Antibody Fv variants against a MerR-family transcriptional regulator

The binder covers two helical stretches and their adjoining loops on a MerR-family transcriptional regulator from Bacillales. This surface mixes aromatic and aliphatic side chains with charged ones, many of them basic.

Target sequence: MSKDYTINEAAKILGVHKDTIKYWEERNLIPRARRSIKNSPRHSYRIYNVDEIRAIAKIRGIYDVELDAAIHNFHIWERK

Starting heavy and light variable domains: VH: QVQLVQSGAEVKKPGASVKVSCKASGYTFTTGAMNWVRQATGQGLEWMGWINPGRDKTGYAQKFQGRVTMTRNTSISTAYMELSSLRSEDTAVYYCARHYSLNSPPGLGYWGQGTTVTVSS VL: QSVLTQPPSVSAAPGQKVTISCSGSSSNIGGFAVSWYQQLPGTAPKLLIYQNNKRPSGIPDRFSGSKSGTSATLGITGLQTGDEADYYCGTIALDPKSDDVFGGGTKLTVL

Computed backbone of the complex, before any changes:
Amino acid sequence: MSKDYTINEAAKILGVHKDTIKYWEERNLIPRARRSIKNSPRHSYRIYNVDEIRAIAKIRGIYDVELDAAIHNFHIWERK
Amino acid sequence: QVQLVQSGAEVKKPGASVKVSCKASGYTFTTGAMNWVRQATGQGLEWMGWINPGRDKTGYAQKFQGRVTMTRNTSISTAYMELSSLRSEDTAVYYCARHYSLNSPPGLGYWGQGTTVTVSS
Amino acid sequence: QSVLTQPPSVSAAPGQKVTISCSGSSSNIGGFAVSWYQQLPGTAPKLLIYQNNKRPSGIPDRFSGSKSGTSATLGITGLQTGDEADYYCGTIALDPKSDDVFGGGTKLTVL
């Protein structure tokens, strides 16, 4: 089972502000995000799996090795 | 195959407006943002902004804020760029362009043939 | 001056190799995928390279791209007289308050 990330978590991994991700979505540079409805359909929020984050990373021109390191470091820092 | 066909050349006086059209074919018009880029004679490329035709959302380069309007008519797969309060410095070739891949980092892979706009007294 | 700096001109003989640099900052080249465009006289720009180093269909492999830090490089090997053109680098914006940018352009002369 792949982990889903929030837009805040994806932004941190990608090294950008969440508004940048929303801007790219609005501009059709990336697909519209999947939505979580865990709490309520009216309170859905954007979710991303690792593969979706990799696709967005192409806008940054980040190599997969560098992105994998960023994801790894995100989980290390989140536990602290 | 993707094609972008633009309207013909325009001659305008200072203070007028110009509206350039860009008819798209060979793809689903609403899935790709349309970009506008201009080039004065002997000068470099200058990005003007984008329109997402599926959501009718736009973003304009800071230099053109307040003078440029980008619109579209989805029923005829056509994007438009209108530039107002024209000056002689606006004399240029105006291009529409779409990214090569709809889901990849940007690279403008499809270009219209260009529309020459001449602004003279 | 352009936010992305390119040499105004470069030249080389047929069959040789040339490189064209594009220098920027962390807010453009350092943060985003770089594209390269060829513009033959009197024509619209043509995409040569996207995602720093990928070629669209139909672009021969003698065109190559790379990025390191805040600089990008277009390489052209086996120069032909038909390569005589203007070349531009470009990147996209971070947010709605920033603009997409092109380099100032480089005129390649094949002698």

All structures and binding effects here are a model's predictions, not measurements. Numbering runs sequentially along each chain rather than by an antibody scheme. Binder residues are always marked heavy or light, and unmarked residues belong to the target.

At the start, the heavy chain meets Tyr23 and Glu26 through Leu29, while the light chain reaches Thr20, Tyr23, Trp24, Arg27 and Lys58 through Gly61. Each round is compared with the reference, meaning the best design so far.

1. After heavy p.Arg55Trp and light p.Asp95Val, the binder is predicted to hold the target far more loosely than the reference does. Heavy Arg55, in CDR-H2, sits near the like-charged Arg32, and light Asp95, in CDR-L3, grazes Thr20 and Tyr23. Removing a repulsion might be expected to help, but the variant cannot be placed reliably, and the old contacts do not explain the loss.

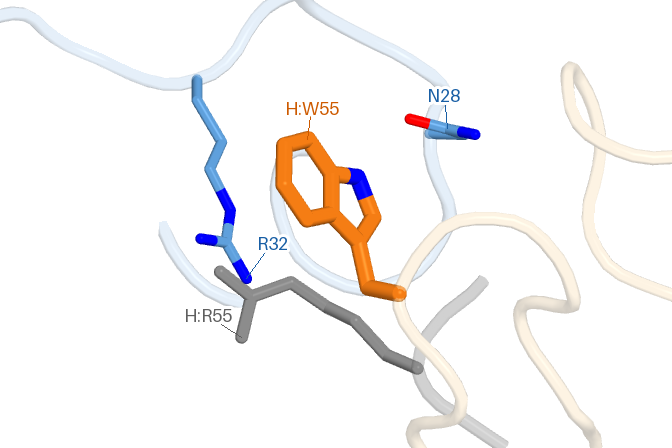
Heavy p.Arg55Trp is shown near Asn28 and Arg32, with the old side chain gray, the new one orange and target residues blue. Each close-up shows one of several predicted models, with close polar atoms joined by dashes; some don't hold up in repeat predictions, and the text doesn't count them.

2. I'd call heavy p.Ala33Arg, heavy p.Ser104Asp and light p.Gln51Asp together a big loser for predicted binding. Heavy Ala33, in CDR-H1, lies just against Arg27 and Asn28, heavy Ser104 has no lasting contact, and light Gln51 rests on Lys58. No dependable complex emerges. An arginine beside Arg27 could bring crowding and repulsion, though its effect is not isolated.

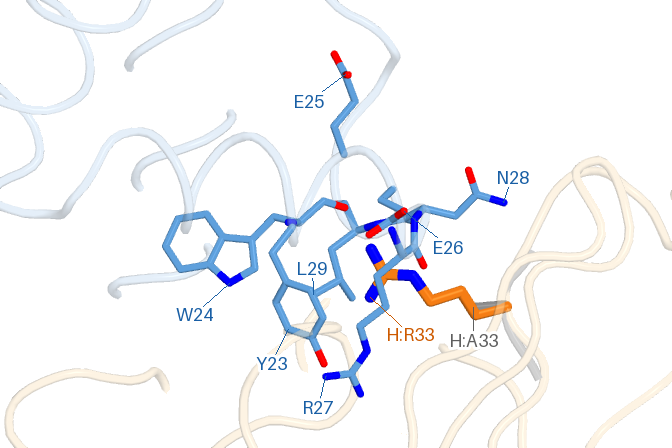
Heavy p.Ala33Arg is overlaid on the reference pose beside Tyr23 through Leu29.

3. For light p.Ala93Arg with light p.Asp100Asn, the predicted call is sharply reduced binding. In the reference CDR-L3, the light Ala93 backbone hydrogen-bonds to Trp24, and light Asp100 forms a salt bridge with Arg27. The variant's placement is uncertain. Neutralizing the acid while adding a positive charge plausibly suits this basic spot poorly.

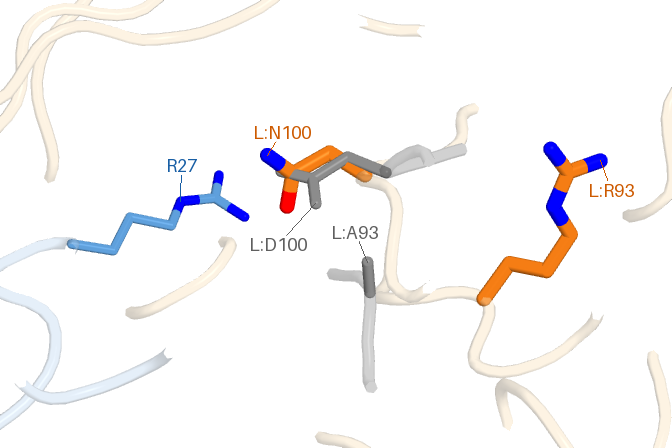
Light p.Ala93Arg and p.Asp100Asn are overlaid on the reference pose with Arg27.

4. Basically, light p.Phe32Val with light p.Ile92Leu pushes predicted binding strongly upward. In CDR-L1, light Phe32 lies against Trp24 and Arg60, whereas the valine keeps only Trp24. In CDR-L3, light position 92 shifts from Trp24 and Ile59 to Leu29. Elsewhere, light Leu94 gains contact with Trp24, and heavy Thr30 and heavy Asn52 add contacts with Asn28. The reshaped nonpolar pair may let both chains settle better. This variant becomes the reference.

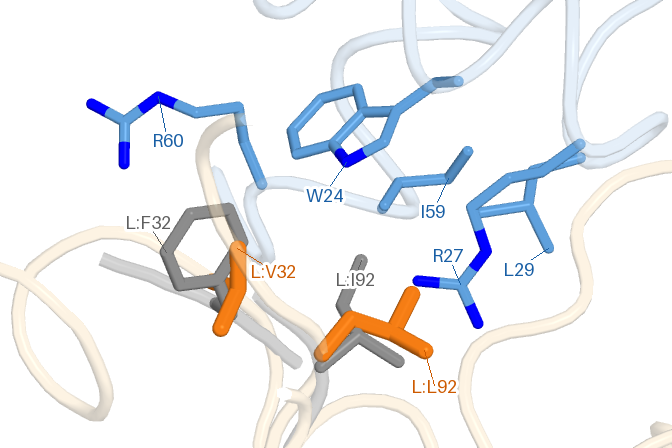
Light p.Phe32Val and p.Ile92Leu appear with Trp24, Arg27, Leu29, Ile59 and Arg60.

5. Heavy p.Thr30Arg and light p.Leu92Asn, when placed in the reference, shift modelled binding unfavorably. Heavy position 30, in CDR-H1, loses its backbone hydrogen bond to Asn28. Light Asn92 still touches Leu29, but a polar amide is probably a poorer partner for that leucine. Packing also lapses between heavy Asn52 and Asn28, and between light Val32 and Trp24.

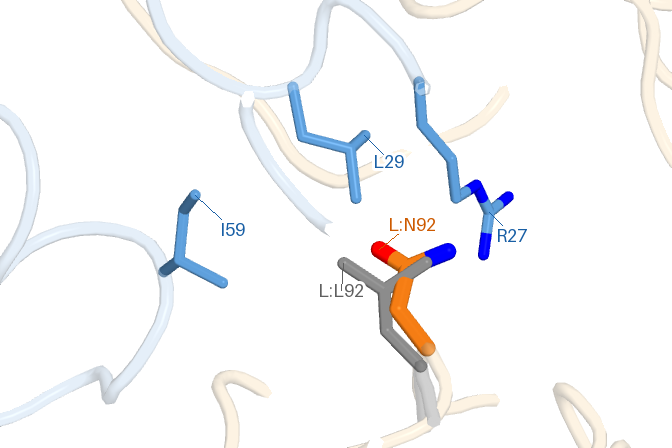
Light p.Leu92Asn appears with Arg27, Leu29 and Ile59.

6. Looking at heavy p.Lys57His with light p.Ala33His, the predicted binding verdict is very unfavorable. Heavy His57, in CDR-H2, stays against Glu26 and adds a hydrogen bond to it. Light His33, in CDR-L1, leans on Ile59 and keeps the backbone bond there, but loses the one to Arg60. Two heavy-chain contacts with Asn28 and the bond from light Asn52 to Gly61 also go, suggesting that local gains disturb the wider fit.

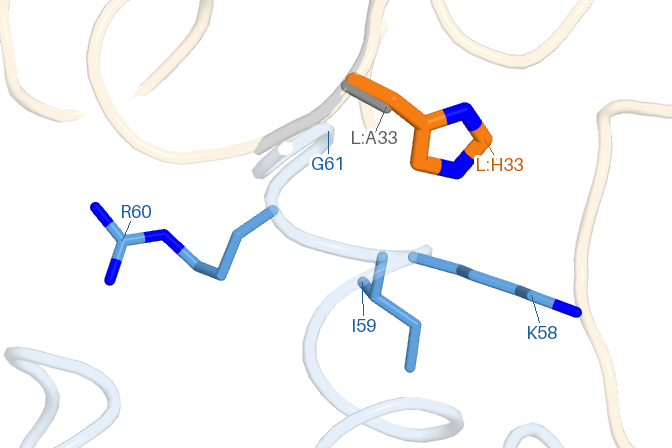
Light p.Ala33His appears beside Lys58 through Gly61.

7. After heavy p.Asn52His, p.Arg55Asp and p.Pro105Trp, the binder is expected to grip far more loosely than the reference. Heavy Asn52, in CDR-H2, hydrogen-bonds to Asn28 and the Glu26 backbone, heavy Arg55 lies against Arg32, and heavy Pro105, in CDR-H3, meets Leu29. The variant has no trustworthy pose. The two bulkier rings may outweigh any benefit from an acid near Arg32.

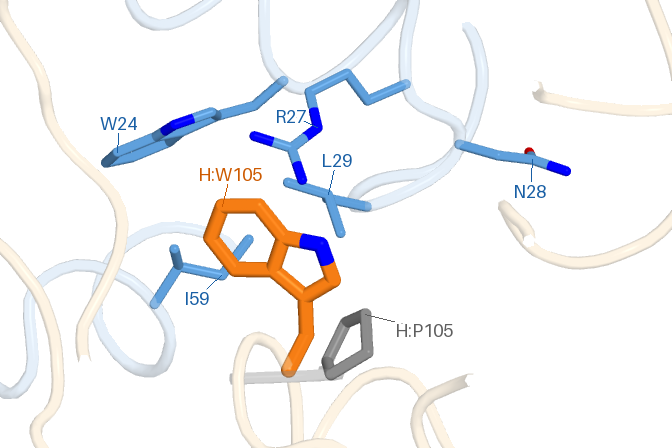
Heavy p.Pro105Trp is overlaid on the reference pose among Trp24, Arg27, Asn28, Leu29 and Ile59.

8. I'd call heavy p.Trp50Gln with heavy p.Asn103Ile a loser by a wide margin for computed binding. Heavy Trp50, in CDR-H2, spans Tyr23, Glu26 and Arg27 and hydrogen-bonds to Tyr23, while heavy Asn103, in CDR-H3, has no stable partner. With no reliable structure for the variant, loss of the broad aromatic face is the likelier cause.

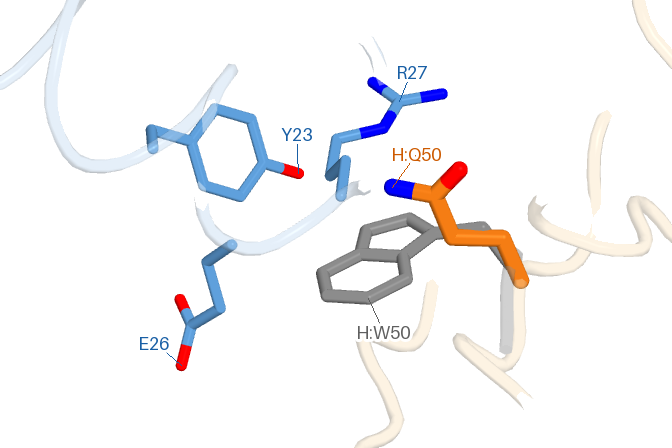
Heavy p.Trp50Gln is overlaid on the reference pose with Tyr23, Glu26 and Arg27.

9. For heavy p.Trp50Glu with light p.Gln51Glu, the prediction is greatly reduced binding. An acid at light position 51, in CDR-L2, could in principle pair with Lys58, which the glutamine touches. The heavy mutation, however, removes the indole and puts a negative charge near Glu26. That may be the larger effect, but no credible pose is available to check.

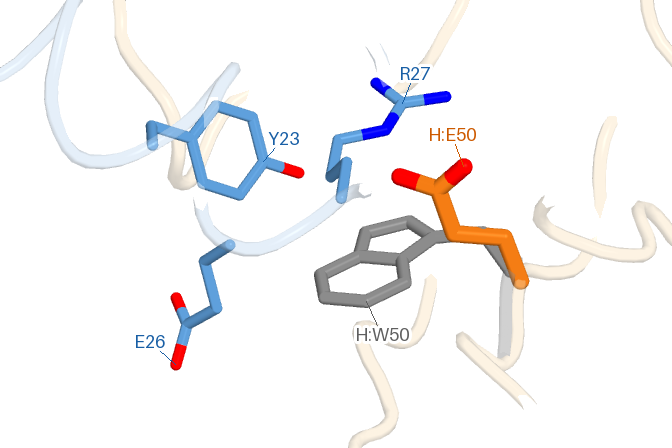
Heavy p.Trp50Glu is overlaid on the reference pose with Tyr23, Glu26 and Arg27.

10. Basically, heavy p.Ala33Ser with light p.Ala93Gly and p.Leu94Ile pushes predicted binding upward. Heavy Ser33 turns a glancing contact into a hydrogen bond with the Arg27 backbone. Light Gly93 keeps the backbone bond to Trp24, while light Ile94 only brushes Thr20 and Trp24, both of which the leucine engages. CDR-H3 gains contacts: heavy Asn103 meets Pro31, heavy Ser104 pairs backbones with Leu29, and heavy Pro105 trades Leu29 for Lys58. These gains seem to outweigh the losses, which include heavy Trp50's bond to Tyr23 and light Val32's packing against Trp24. All three mutations enter the reference.

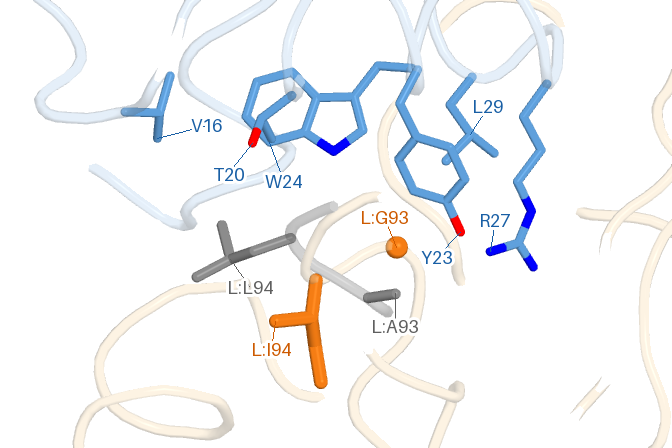
Light p.Ala93Gly and p.Leu94Ile appear with target residues including Thr20, Tyr23 and Trp24.

11. Heavy p.Pro105His and light p.Val32Asp, placed in the reference, shift expected binding very unfavorably. The histidine gives up the proline's contacts with Lys58 and Ile59. Light Asp32, like the valine, only skims Ile59 and Arg60, forming no salt bridge. Other contacts are both gained and lost, so the cost may lie in the missing proline packing and an unpaired charge.

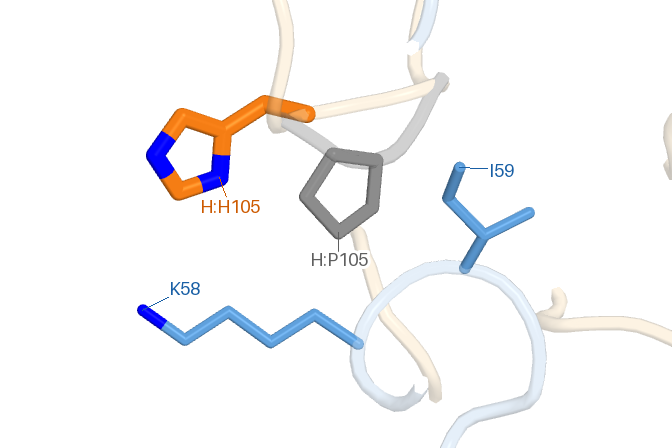
Heavy p.Pro105His appears with Lys58 and Ile59.

12. Looking at heavy p.Trp50Gln, heavy p.Asn103Trp and light p.Gly31Ala, the computed verdict is strongly unfavorable. In the reference, heavy Trp50 covers Tyr23, Glu26 and Arg27, heavy Asn103 touches Pro31, and the light Gly31 backbone bonds to Arg60. As in rounds 8 and 9, a variant lacking heavy Trp50 finds no convincing placement, although other mutations accompany it each time.

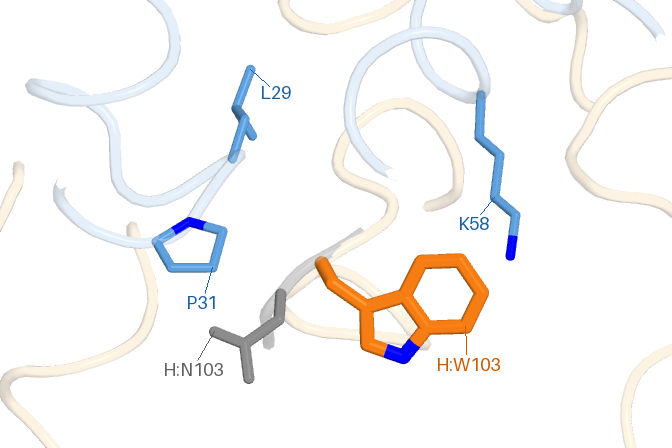
Heavy p.Asn103Trp is overlaid on the reference pose with Leu29, Pro31 and Lys58.

13. After heavy p.Ser104Phe with light p.Gly30Asp and p.Ala33Trp, the modelled hold is far looser than the reference's. Heavy Phe104 exchanges backbone pairing with Leu29 for packing against Ile30, Pro31, Ala55 and Ile56. Light Trp33 exchanges backbone pairing with Ile59 for contacts with Lys58, and light position 30 loses its faint touch on Arg60. Three other CDR-H3 contacts vanish, so the large rings may displace the loops.

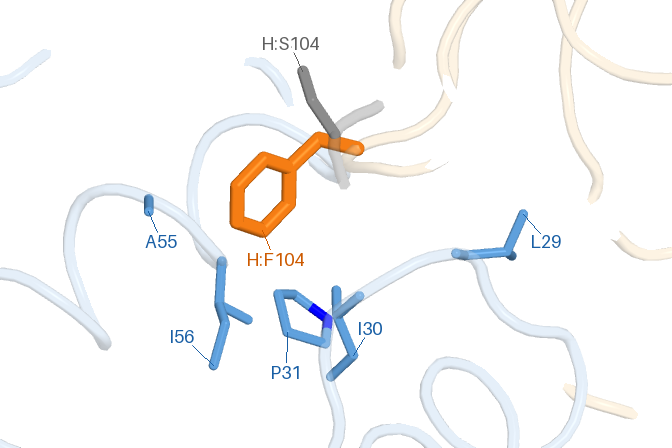
Heavy p.Ser104Phe appears with Leu29, Ile30, Pro31, Ala55 and Ile56.

14. I'd call heavy p.Gly32Tyr, heavy p.Pro105Asp and light p.Pro96Ser neutral for predicted binding. Heavy position 32 remains marginal to Asn28, heavy Asp105 lets go of Lys58 and Ile59, and light Ser96 keeps Tyr23 but not Thr20. New hydrogen bonds from heavy His99 to the Asn28 backbone and from heavy Ser104 to the Ala55 backbone may compensate. The reference stands.

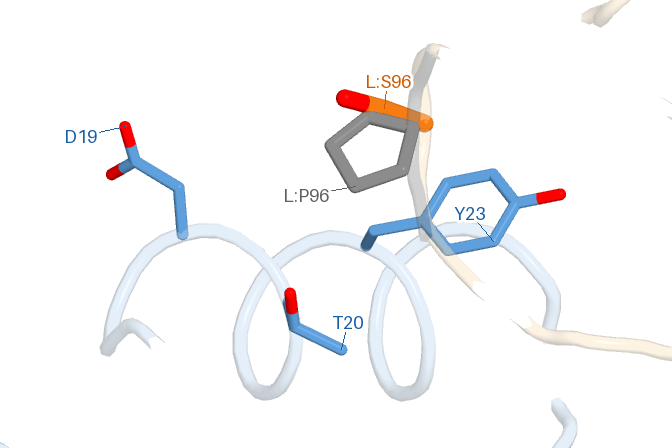
Light p.Pro96Ser appears with Asp19, Thr20 and Tyr23.

15. For heavy p.Asn52Val with heavy p.Arg55Lys, the predicted call is essentially unchanged binding. Heavy Val52 replaces hydrogen bonds to Glu26 and Asn28 with packing against Arg27 and Asn28. Heavy Lys55 leaves Arg32 and bonds to Asn28 and the Glu25 backbone, perhaps taking over the asparagine's polar role. Neither mutation is carried forward.

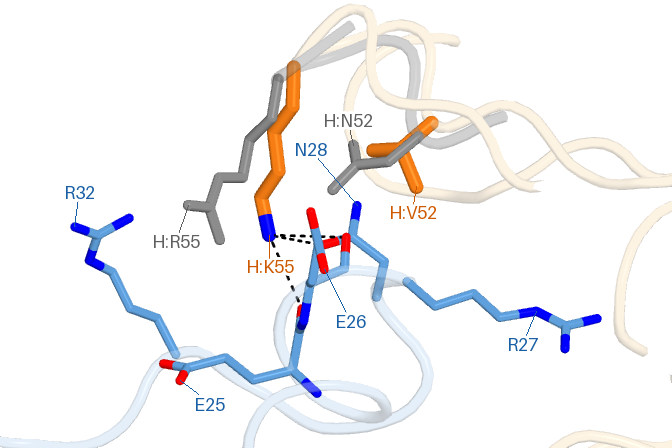
Heavy p.Asn52Val and p.Arg55Lys appear with Glu25 through Asn28 and Arg32.

The best design overall comes from round 10 and carries heavy p.Ala33Ser with light p.Phe32Val, p.Ile92Leu, p.Ala93Gly and p.Leu94Ile. It is predicted to bind far better than the start, with moderate confidence in its modelled interface.

Final sequence: VH: QVQLVQSGAEVKKPGASVKVSCKASGYTFTTGSMNWVRQATGQGLEWMGWINPGRDKTGYAQKFQGRVTMTRNTSISTAYMELSSLRSEDTAVYYCARHYSLNSPPGLGYWGQGTTVTVSS VL: QSVLTQPPSVSAAPGQKVTISCSGSSSNIGGVAVSWYQQLPGTAPKLLIYQNNKRPSGIPDRFSGSKSGTSATLGITGLQTGDEADYYCGTLGIDPKSDDVFGGGTKLTVL

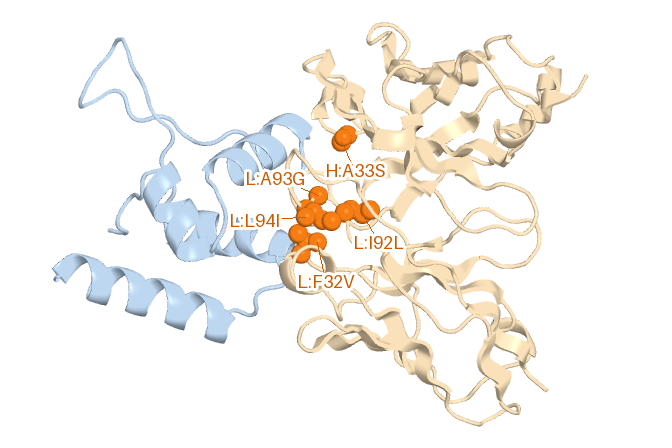
The final complex shows the target in pale blue, the binder in pale orange and the side chains that differ from the start as orange spheres.

The predictions favor a binder centered on the target's Tyr23 to Leu29 stretch. Around Arg27, they favor a broad aromatic at heavy 50, an acid at light 100 and small hydrogen-bonding side chains at heavy 33 and 35. Asn28 takes polar partners, apparently from either heavy 52 or heavy 55. Near Trp24, Leu29 and Ile59, modest aliphatic side chains at light 32 and 92 fare best. Small residues at light 31, 33 and 93 and heavy 104 appear to suit the backbone hydrogen bonds made there.

The predictions argue against replacing heavy Trp50 with a polar residue, adding positive charge beside Arg27, making light 32 or 92 polar, and putting aromatic rings at light 33 or at heavy 104 or 105. Every round combines mutations, so each of these single-position preferences remains an inference.